# Designing a minibinder against SdhE

The target is the FAD assembly factor SdhE from an unclassified Thermopetrobacter.

Target sequence: MNADTTSSLAMRKRRIRVRATHRGMKELDLLLGRLAEEVLDDLDDAGVAAFERLLEAPDGLLLEWIGGQATPPAEHDGPLLRRLKQYHFGG

Starting binder: SNLSKKDEKLVDAYMGSLKDGFYGAIKVMRDENWSPEEIEDEVIALIGMIKKRITYQLEKAKGDKEKEEIYKEMLKKLKKVKKIVLKYLDSQ

Computed backbone of the complex, before any changes:
Amino acid sequence: MNADTTSSLAMRKRRIRVRATHRGMKELDLLLGRLAEEVLDDLDDAGVAAFERLLEAPDGLLLEWIGGQATPPAEHDGPLLRRLKQYHFGG
Amino acid sequence: SNLSKKDEKLVDAYMGSLKDGFYGAIKVMRDENWSPEEIEDEVIALIGMIKKRITYQLEKAKGDKEKEEIYKEMLKKLKKVKKIVLKYLDSQ
Repeated sequence: MNADTTSSLAMRKRRIRVRATHRGMKELDLLLGRLAEEVLDDLDDAGVAAFERLLEAPDGLLLEWIGGQATPPAEHDGPLLRRLKQYHFGG
Repeated sequence: SNLSKKDEKLVDAYMGSLKDGFYGAIKVMRDENWSPEEIEDEVIALIGMIKKRITYQLEKAKGDKEKEEIYKEMLKKLKKVKKIVLKYLDSQ
């Protein structure tokens, strides 16, 4: 019963919304929350997994990657991070 | 602790902000009809992610004694916040 709830794509998206907006760091909560609002509903399994991995990153590293101060590792260097960069530099 | 009075206040303010964030997340999950088990599991996961991030910062602060003491105190107080929030869930 609970395995289906915790492993379903829909349930993973619900968890991402909570996790993206409740990190406890205001700037990242806003950027990641906007990302979730704009793309999450349309993500497939691979996109959801990429979002989950991105949410695991420490705040300092994530900010450095978004701001262009450091090169992200290959597993994070994809469409989600590129969109966060657009929010940061285009805003 | 060996923290300055200013650093102790900053750590305590951060812990308060985290606690408020957890209560806000719980309200959202309840409004969206998550089960009590799902809410508890998610709160544990959120705390675990924060612990992991603070632990990373502690490792990166190696050699900076003041920063090390700040992050150690954050980890210590995070344990207390976890107990408070889980007790709140059990009381609901």

All structures and outcomes here are computed predictions, and none has been checked by experiment.

## Trial 1

Is the Q57->E variant predicted to be the better binder? Yes, predicted better, and it becomes the parent sequence on which further swaps are made. Binder Q57, in helix 2, only grazes target G60, and glutamate grazes target P58 as well. These faint contacts do not explain the gain.

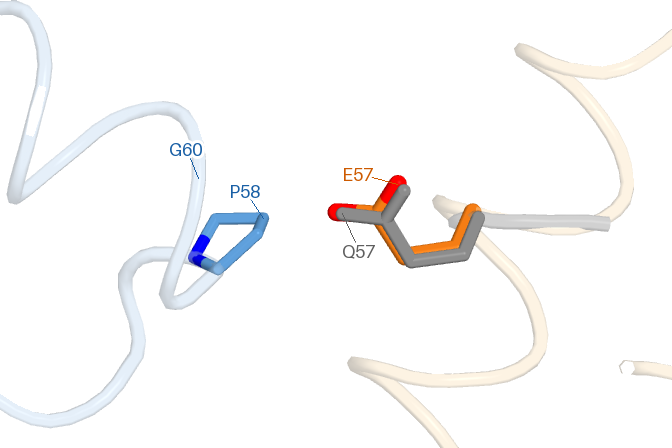
Q57->E near target P58 and G60, with the old side chain gray, the new one orange and target residues blue. Only one of the repeated predictions is pictured each time, with dashes for its possible hydrogen bonds; the discussion ignores those that don't recur across predictions.

## Trial 2

In predicted binding, is E42->W an improvement or a regression? A regression, so the parent sequence stays. Binder E42, in helix 2, lies against target R15 and R19 and forms a salt bridge with the latter. Tryptophan reaches target V18 and hydrogen-bonds to the backbone of target R15, but cannot pair charges. The binder also shifts, and its M49 loses target R19 and L55. The losses seem to outweigh the new contacts.

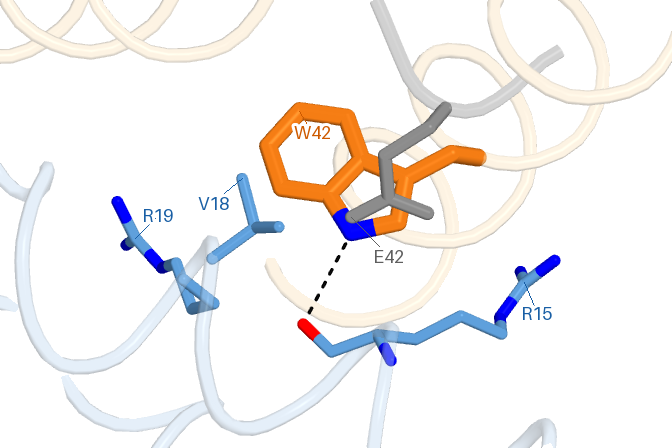
E42->W with target R15, V18 and R19.

## Trial 3

Tighter or looser predicted binding after A25->D? Far looser, and the swap is dropped. Binder A25, in helix 1, rests against target H22. With aspartate, the binder cannot be placed reliably, so its contacts are unknown. A larger, charged group may fit poorly where a methyl sits.

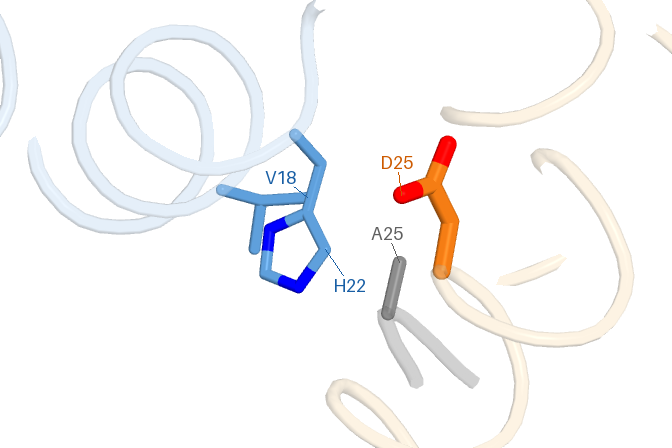
A25->D with target V18 and H22.

## Trial 4

Is R53->K predicted to give the better binder? No, predicted worse, so arginine stays. Binder R53, in helix 2, hydrogen-bonds to the backbone of target L55 while lying near the like-charged target R23. Lysine touches target D59, but keeps the repulsion and loses the hydrogen bond, probably a poor trade.

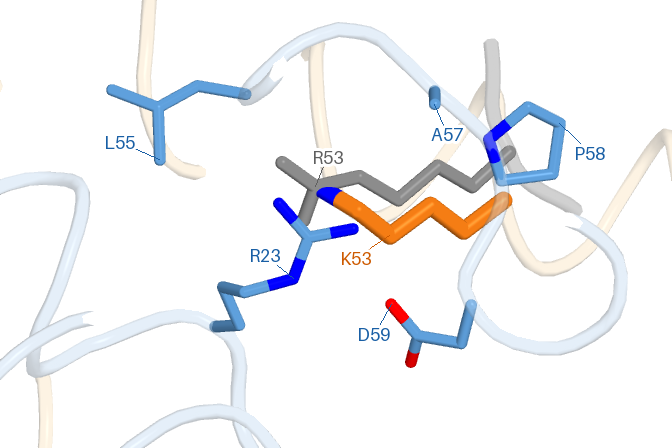
R53->K with target R23, L55, A57, P58 and D59.

## Trial 5

Is E42->L an improvement or a regression over the parent sequence? A large predicted regression, and it is discarded. Leucine touches target V18 and R19, but gives up the salt bridge and the contact with target R15. Binder W34, M49 and R53 also lose contacts, though R53 gains a salt bridge to target D59. A hydrocarbon appears to suit this arginine-rich patch less than an acid does.

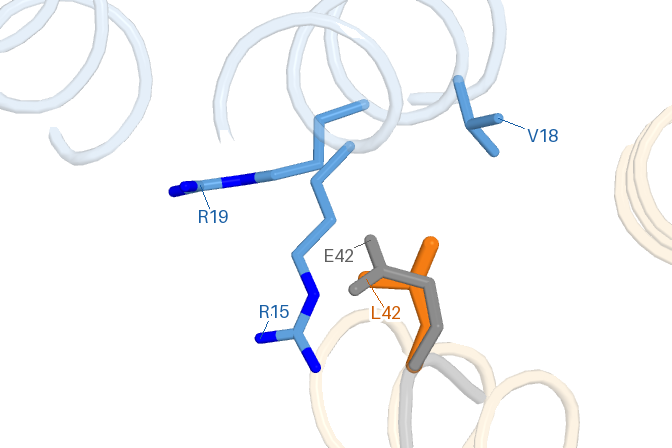
E42->L with target R15, V18 and R19.

## Trial 6

Tighter or looser after G21->A? Predicted much tighter, making this the parent sequence. Binder G21, in helix 1, hardly reaches target H22. Alanine settles against that histidine, which also gains a hydrogen bond from the backbone of binder A25. The methyl probably fills a gap and may steady the helix.

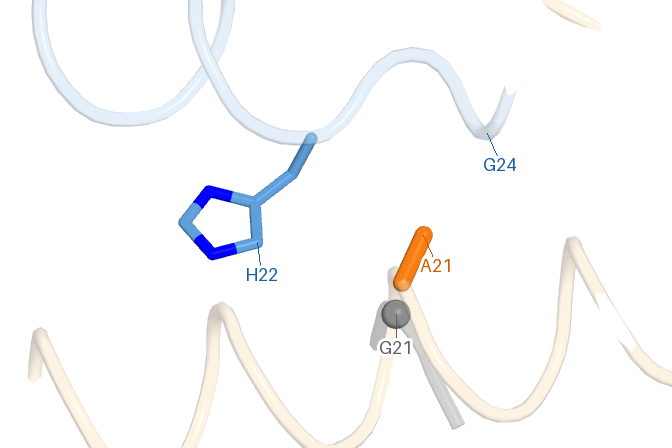
G21->A with target H22 and G24.

## Trial 7

Is the S17->G/E38->Q variant predicted to bind better? No, predicted worse, and neither swap is kept. Before and after, binder position 17 in helix 1 brushes target G24, and position 38 in helix 2 brushes target M11. The contacts offer no explanation, and neither swap can be singled out.

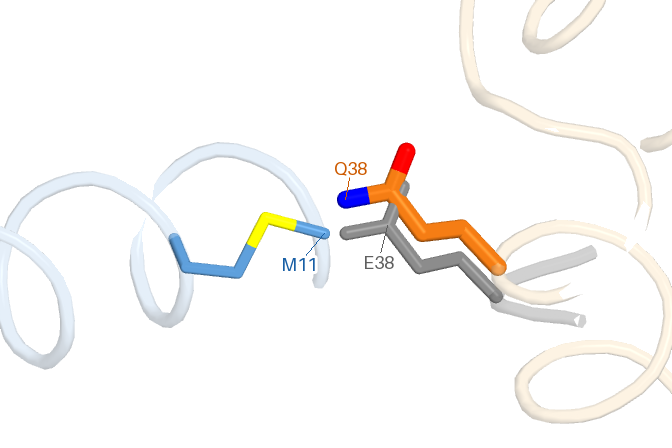
E38->Q with target M11.

## Trial 8

Does L18->G/A45->S improve predicted binding or set it back? It sets it far back, and the pair is dropped. Binder position 18, in helix 1, loses its light touch on target R23 and G24, while position 45, in helix 2, still skims target R19. Binder K6 and K9 find new contacts, but A21 loses its packing on target H22 and A25 its hydrogen bond there. Glycine may unsettle helix 1, although the two effects cannot be separated.

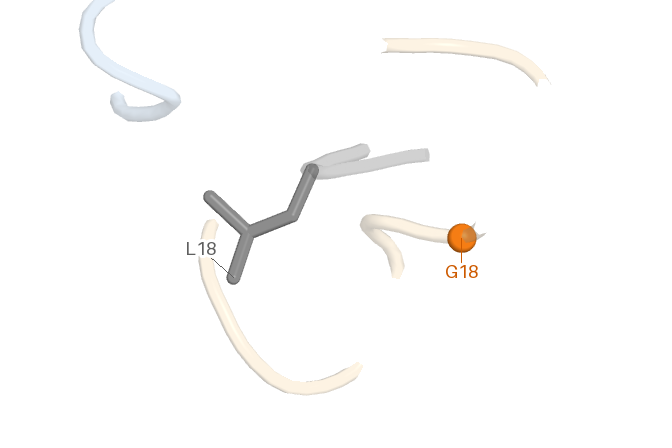
L18->G, with the old binder laid onto the new pose.

## Trial 9

Tighter or looser predicted binding after L18->I? Neither, really, so leucine stays. Isoleucine still grazes target R23, though no longer G24. Binder V28 meets target H22 and binder E42 pairs with target R15, while binder A25 loses its hydrogen bond. These changes may cancel out.

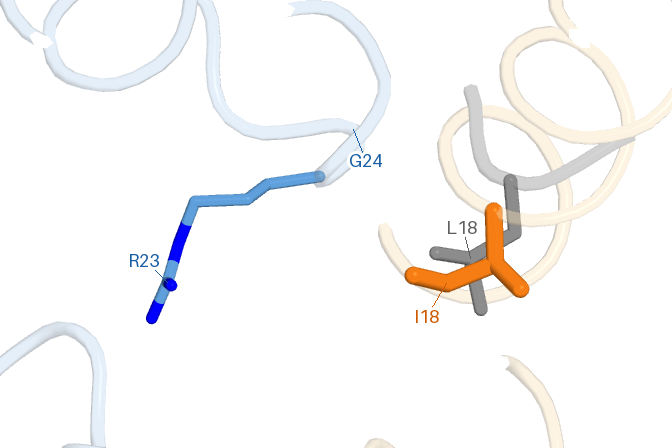
L18->I with target R23 and G24.

## Trial 10

Is the L46->F variant predicted to be the better binder? No, predicted far worse, and it is set aside. Binder L46, in helix 2, leans on target R19. Phenylalanine adds target V18, but binder E42 no longer packs against target R19. The ring may crowd that neighboring pair.

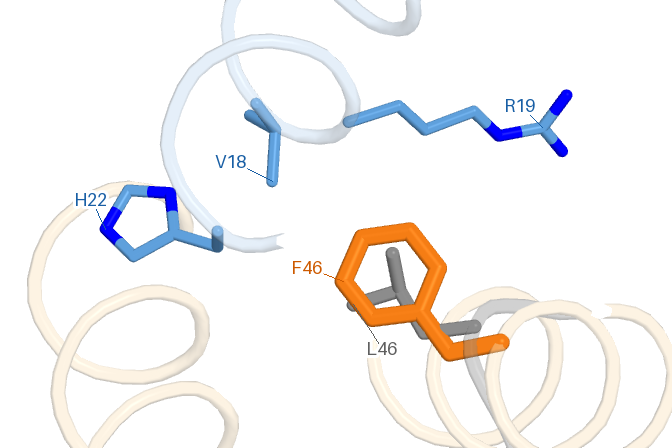
L46->F with target V18, R19 and H22.

## Trial 11

In predicted binding, is L46->G an improvement or a regression? Neither; it performs on par, and the parent sequence stands. Glycine loses the contact with target R19, and binder A25 loses its hydrogen bond. Apparently leucine adds little, and excess bulk matters more here than an empty space.

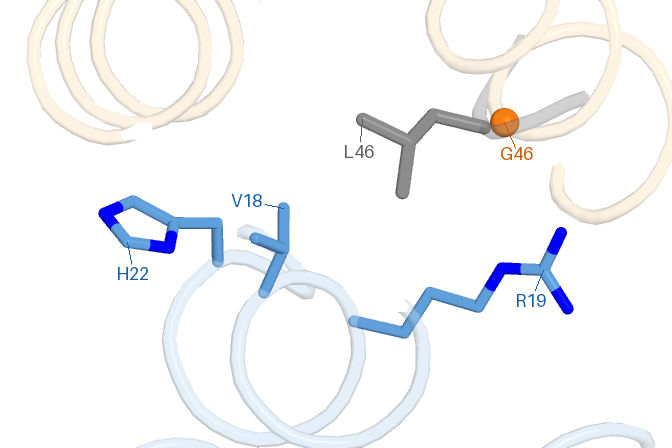
L46->G with target V18, R19 and H22.

## Trial 12

Tighter or looser after E42->F? Predicted far looser, so glutamate remains. The ring covers target R15, V18 and R19 without a salt bridge, while binder L46 loses target R19 and binder M49 loses target L55. Tryptophan, leucine and phenylalanine all remove the negative charge, a likely shared cause of their setbacks.

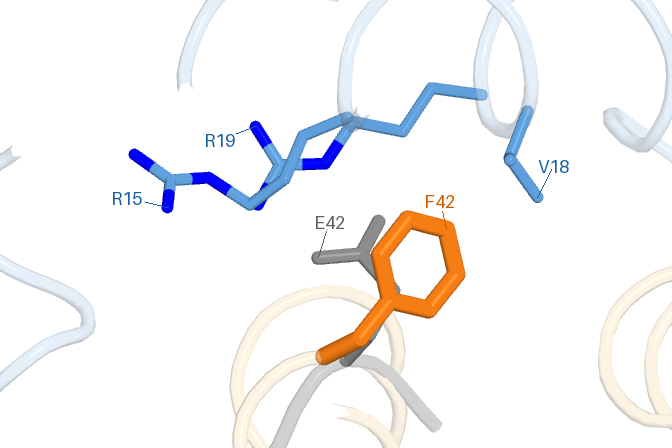
E42->F with target R15, V18 and R19.

## Trial 13

Is A25->P predicted to make a better binder? No, predicted much worse, and it is discarded. Proline still touches target H22, but the backbone hydrogen bond goes, as does binder A21's packing on that histidine. Lacking an amide hydrogen, proline probably distorts helix 1.

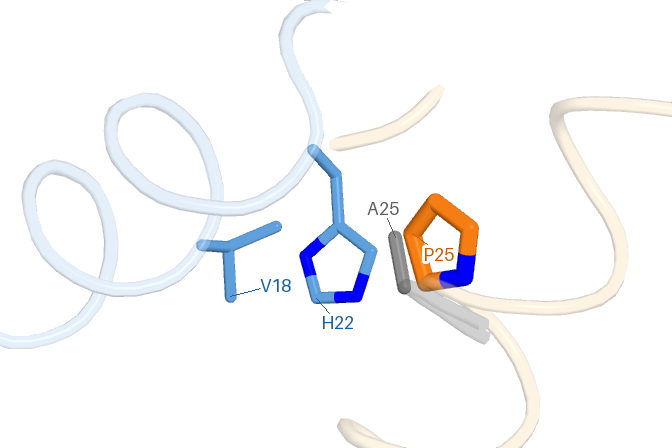
A25->P with target V18 and H22.

## Trial 14

Is G24->H an improvement or a regression? Neither; predicted binding is comparable, and the parent sequence is unchanged. Binder G24, in helix 1, scarcely meets target H22, whereas histidine rests against it and forms a hydrogen bond. Binder M29 also reaches target V18. The contacts do not reveal why these additions bring no benefit.

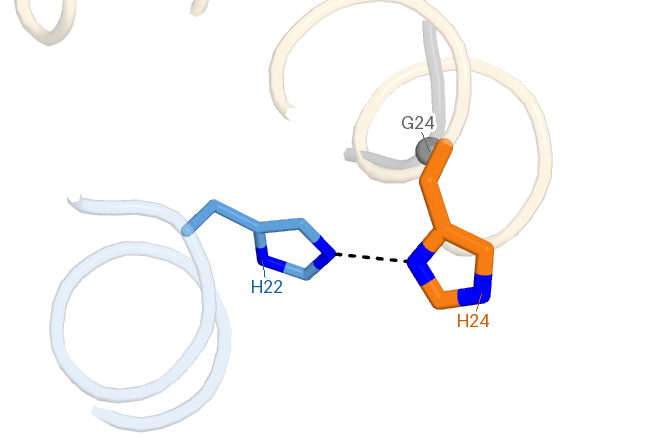
G24->H with target H22.

## Trial 15

Tighter or looser predicted binding after E42->D/A45->N? Far looser, and both swaps are dropped. Aspartate retains the contact with target R15 and the salt bridge to target R19, but no longer lies along the latter. Asparagine, like alanine, only skims target R19. Glutamate's length may matter alongside its charge, though the asparagine could also be responsible.

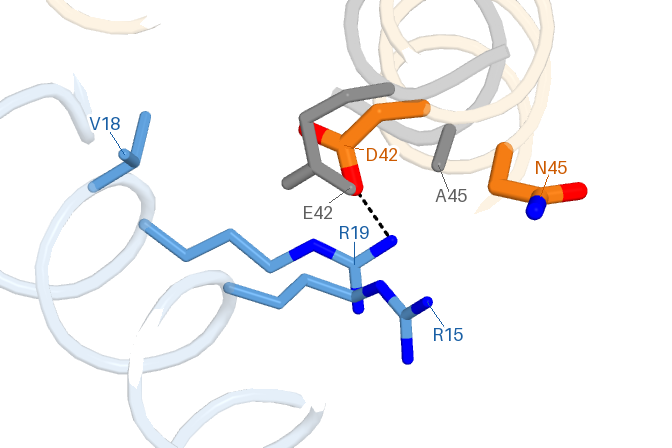
E42->D/A45->N with target R15, V18 and R19.

## Trial 16

Is the G24->S/R53->S variant predicted to be the better binder? Yes, predicted better, and both swaps are kept. Binder S24 turns a faint contact with target H22 into a hydrogen bond. Binder S53 replaces arginine's salt bridge to target D59 with a hydrogen bond to that residue's backbone, and removes the positive charge beside target R23.

Binder K52 now hydrogen-bonds to the backbone of target E56, and binder Y56 gains target G60 and E64, while binder M49 loses target L55. Less repulsion and bulk may let helix 2 settle better, but neither swap can take the credit alone.

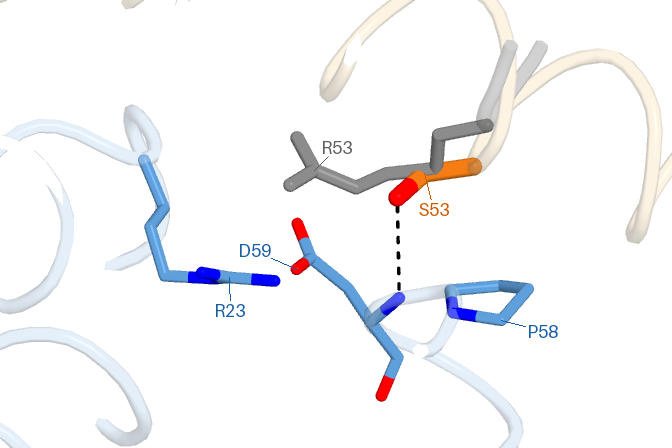
R53->S with target R23, P58 and D59.

## What SdhE wants from a binder

The best design carries G21->A/G24->S/R53->S/Q57->E. It is predicted to bind far better than the start, with a confidently modelled interface.

Final sequence: SNLSKKDEKLVDAYMGSLKDAFYSAIKVMRDENWSPEEIEDEVIALIGMIKKSITYELEKAKGDKEKEEIYKEMLKKLKKVKKIVLKYLDSQ

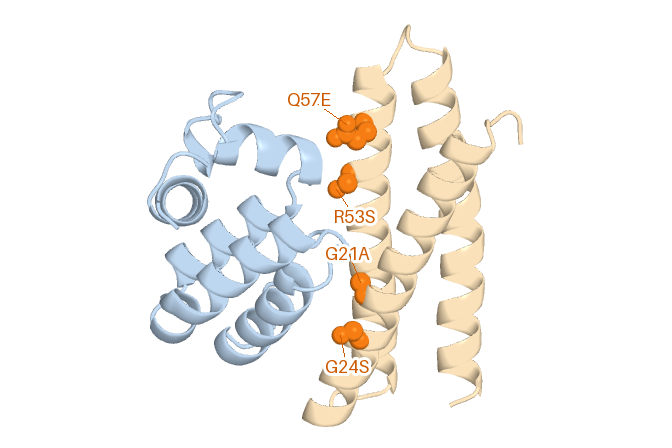
The final complex, with the target pale blue, the binder pale orange and side chains that differ from the start as orange spheres.

Around target H22, the predictions favor small residues on binder helix 1. Alanine at 21 gives the clearest single gain, and alanine at 25 far outperforms aspartate or proline. Position 24 accepts a hydrogen-bonding side chain, though such a bond alone need not help.

Against target R15 and R19, they favor glutamate at binder 42 over the hydrophobic replacements tried, and disfavor phenylalanine at binder 46. Binder E32, W34 and M49 also contact this target helix, but their alternatives are untested.

Along target E56 to E64, they favor glutamate at binder 57 and, together with S24, serine at binder 53, where lysine is best avoided. Binder K52, Y56 and K60 supply further polar contacts. Overall, the predictions reward a close fit and compatible charges more than added bulk.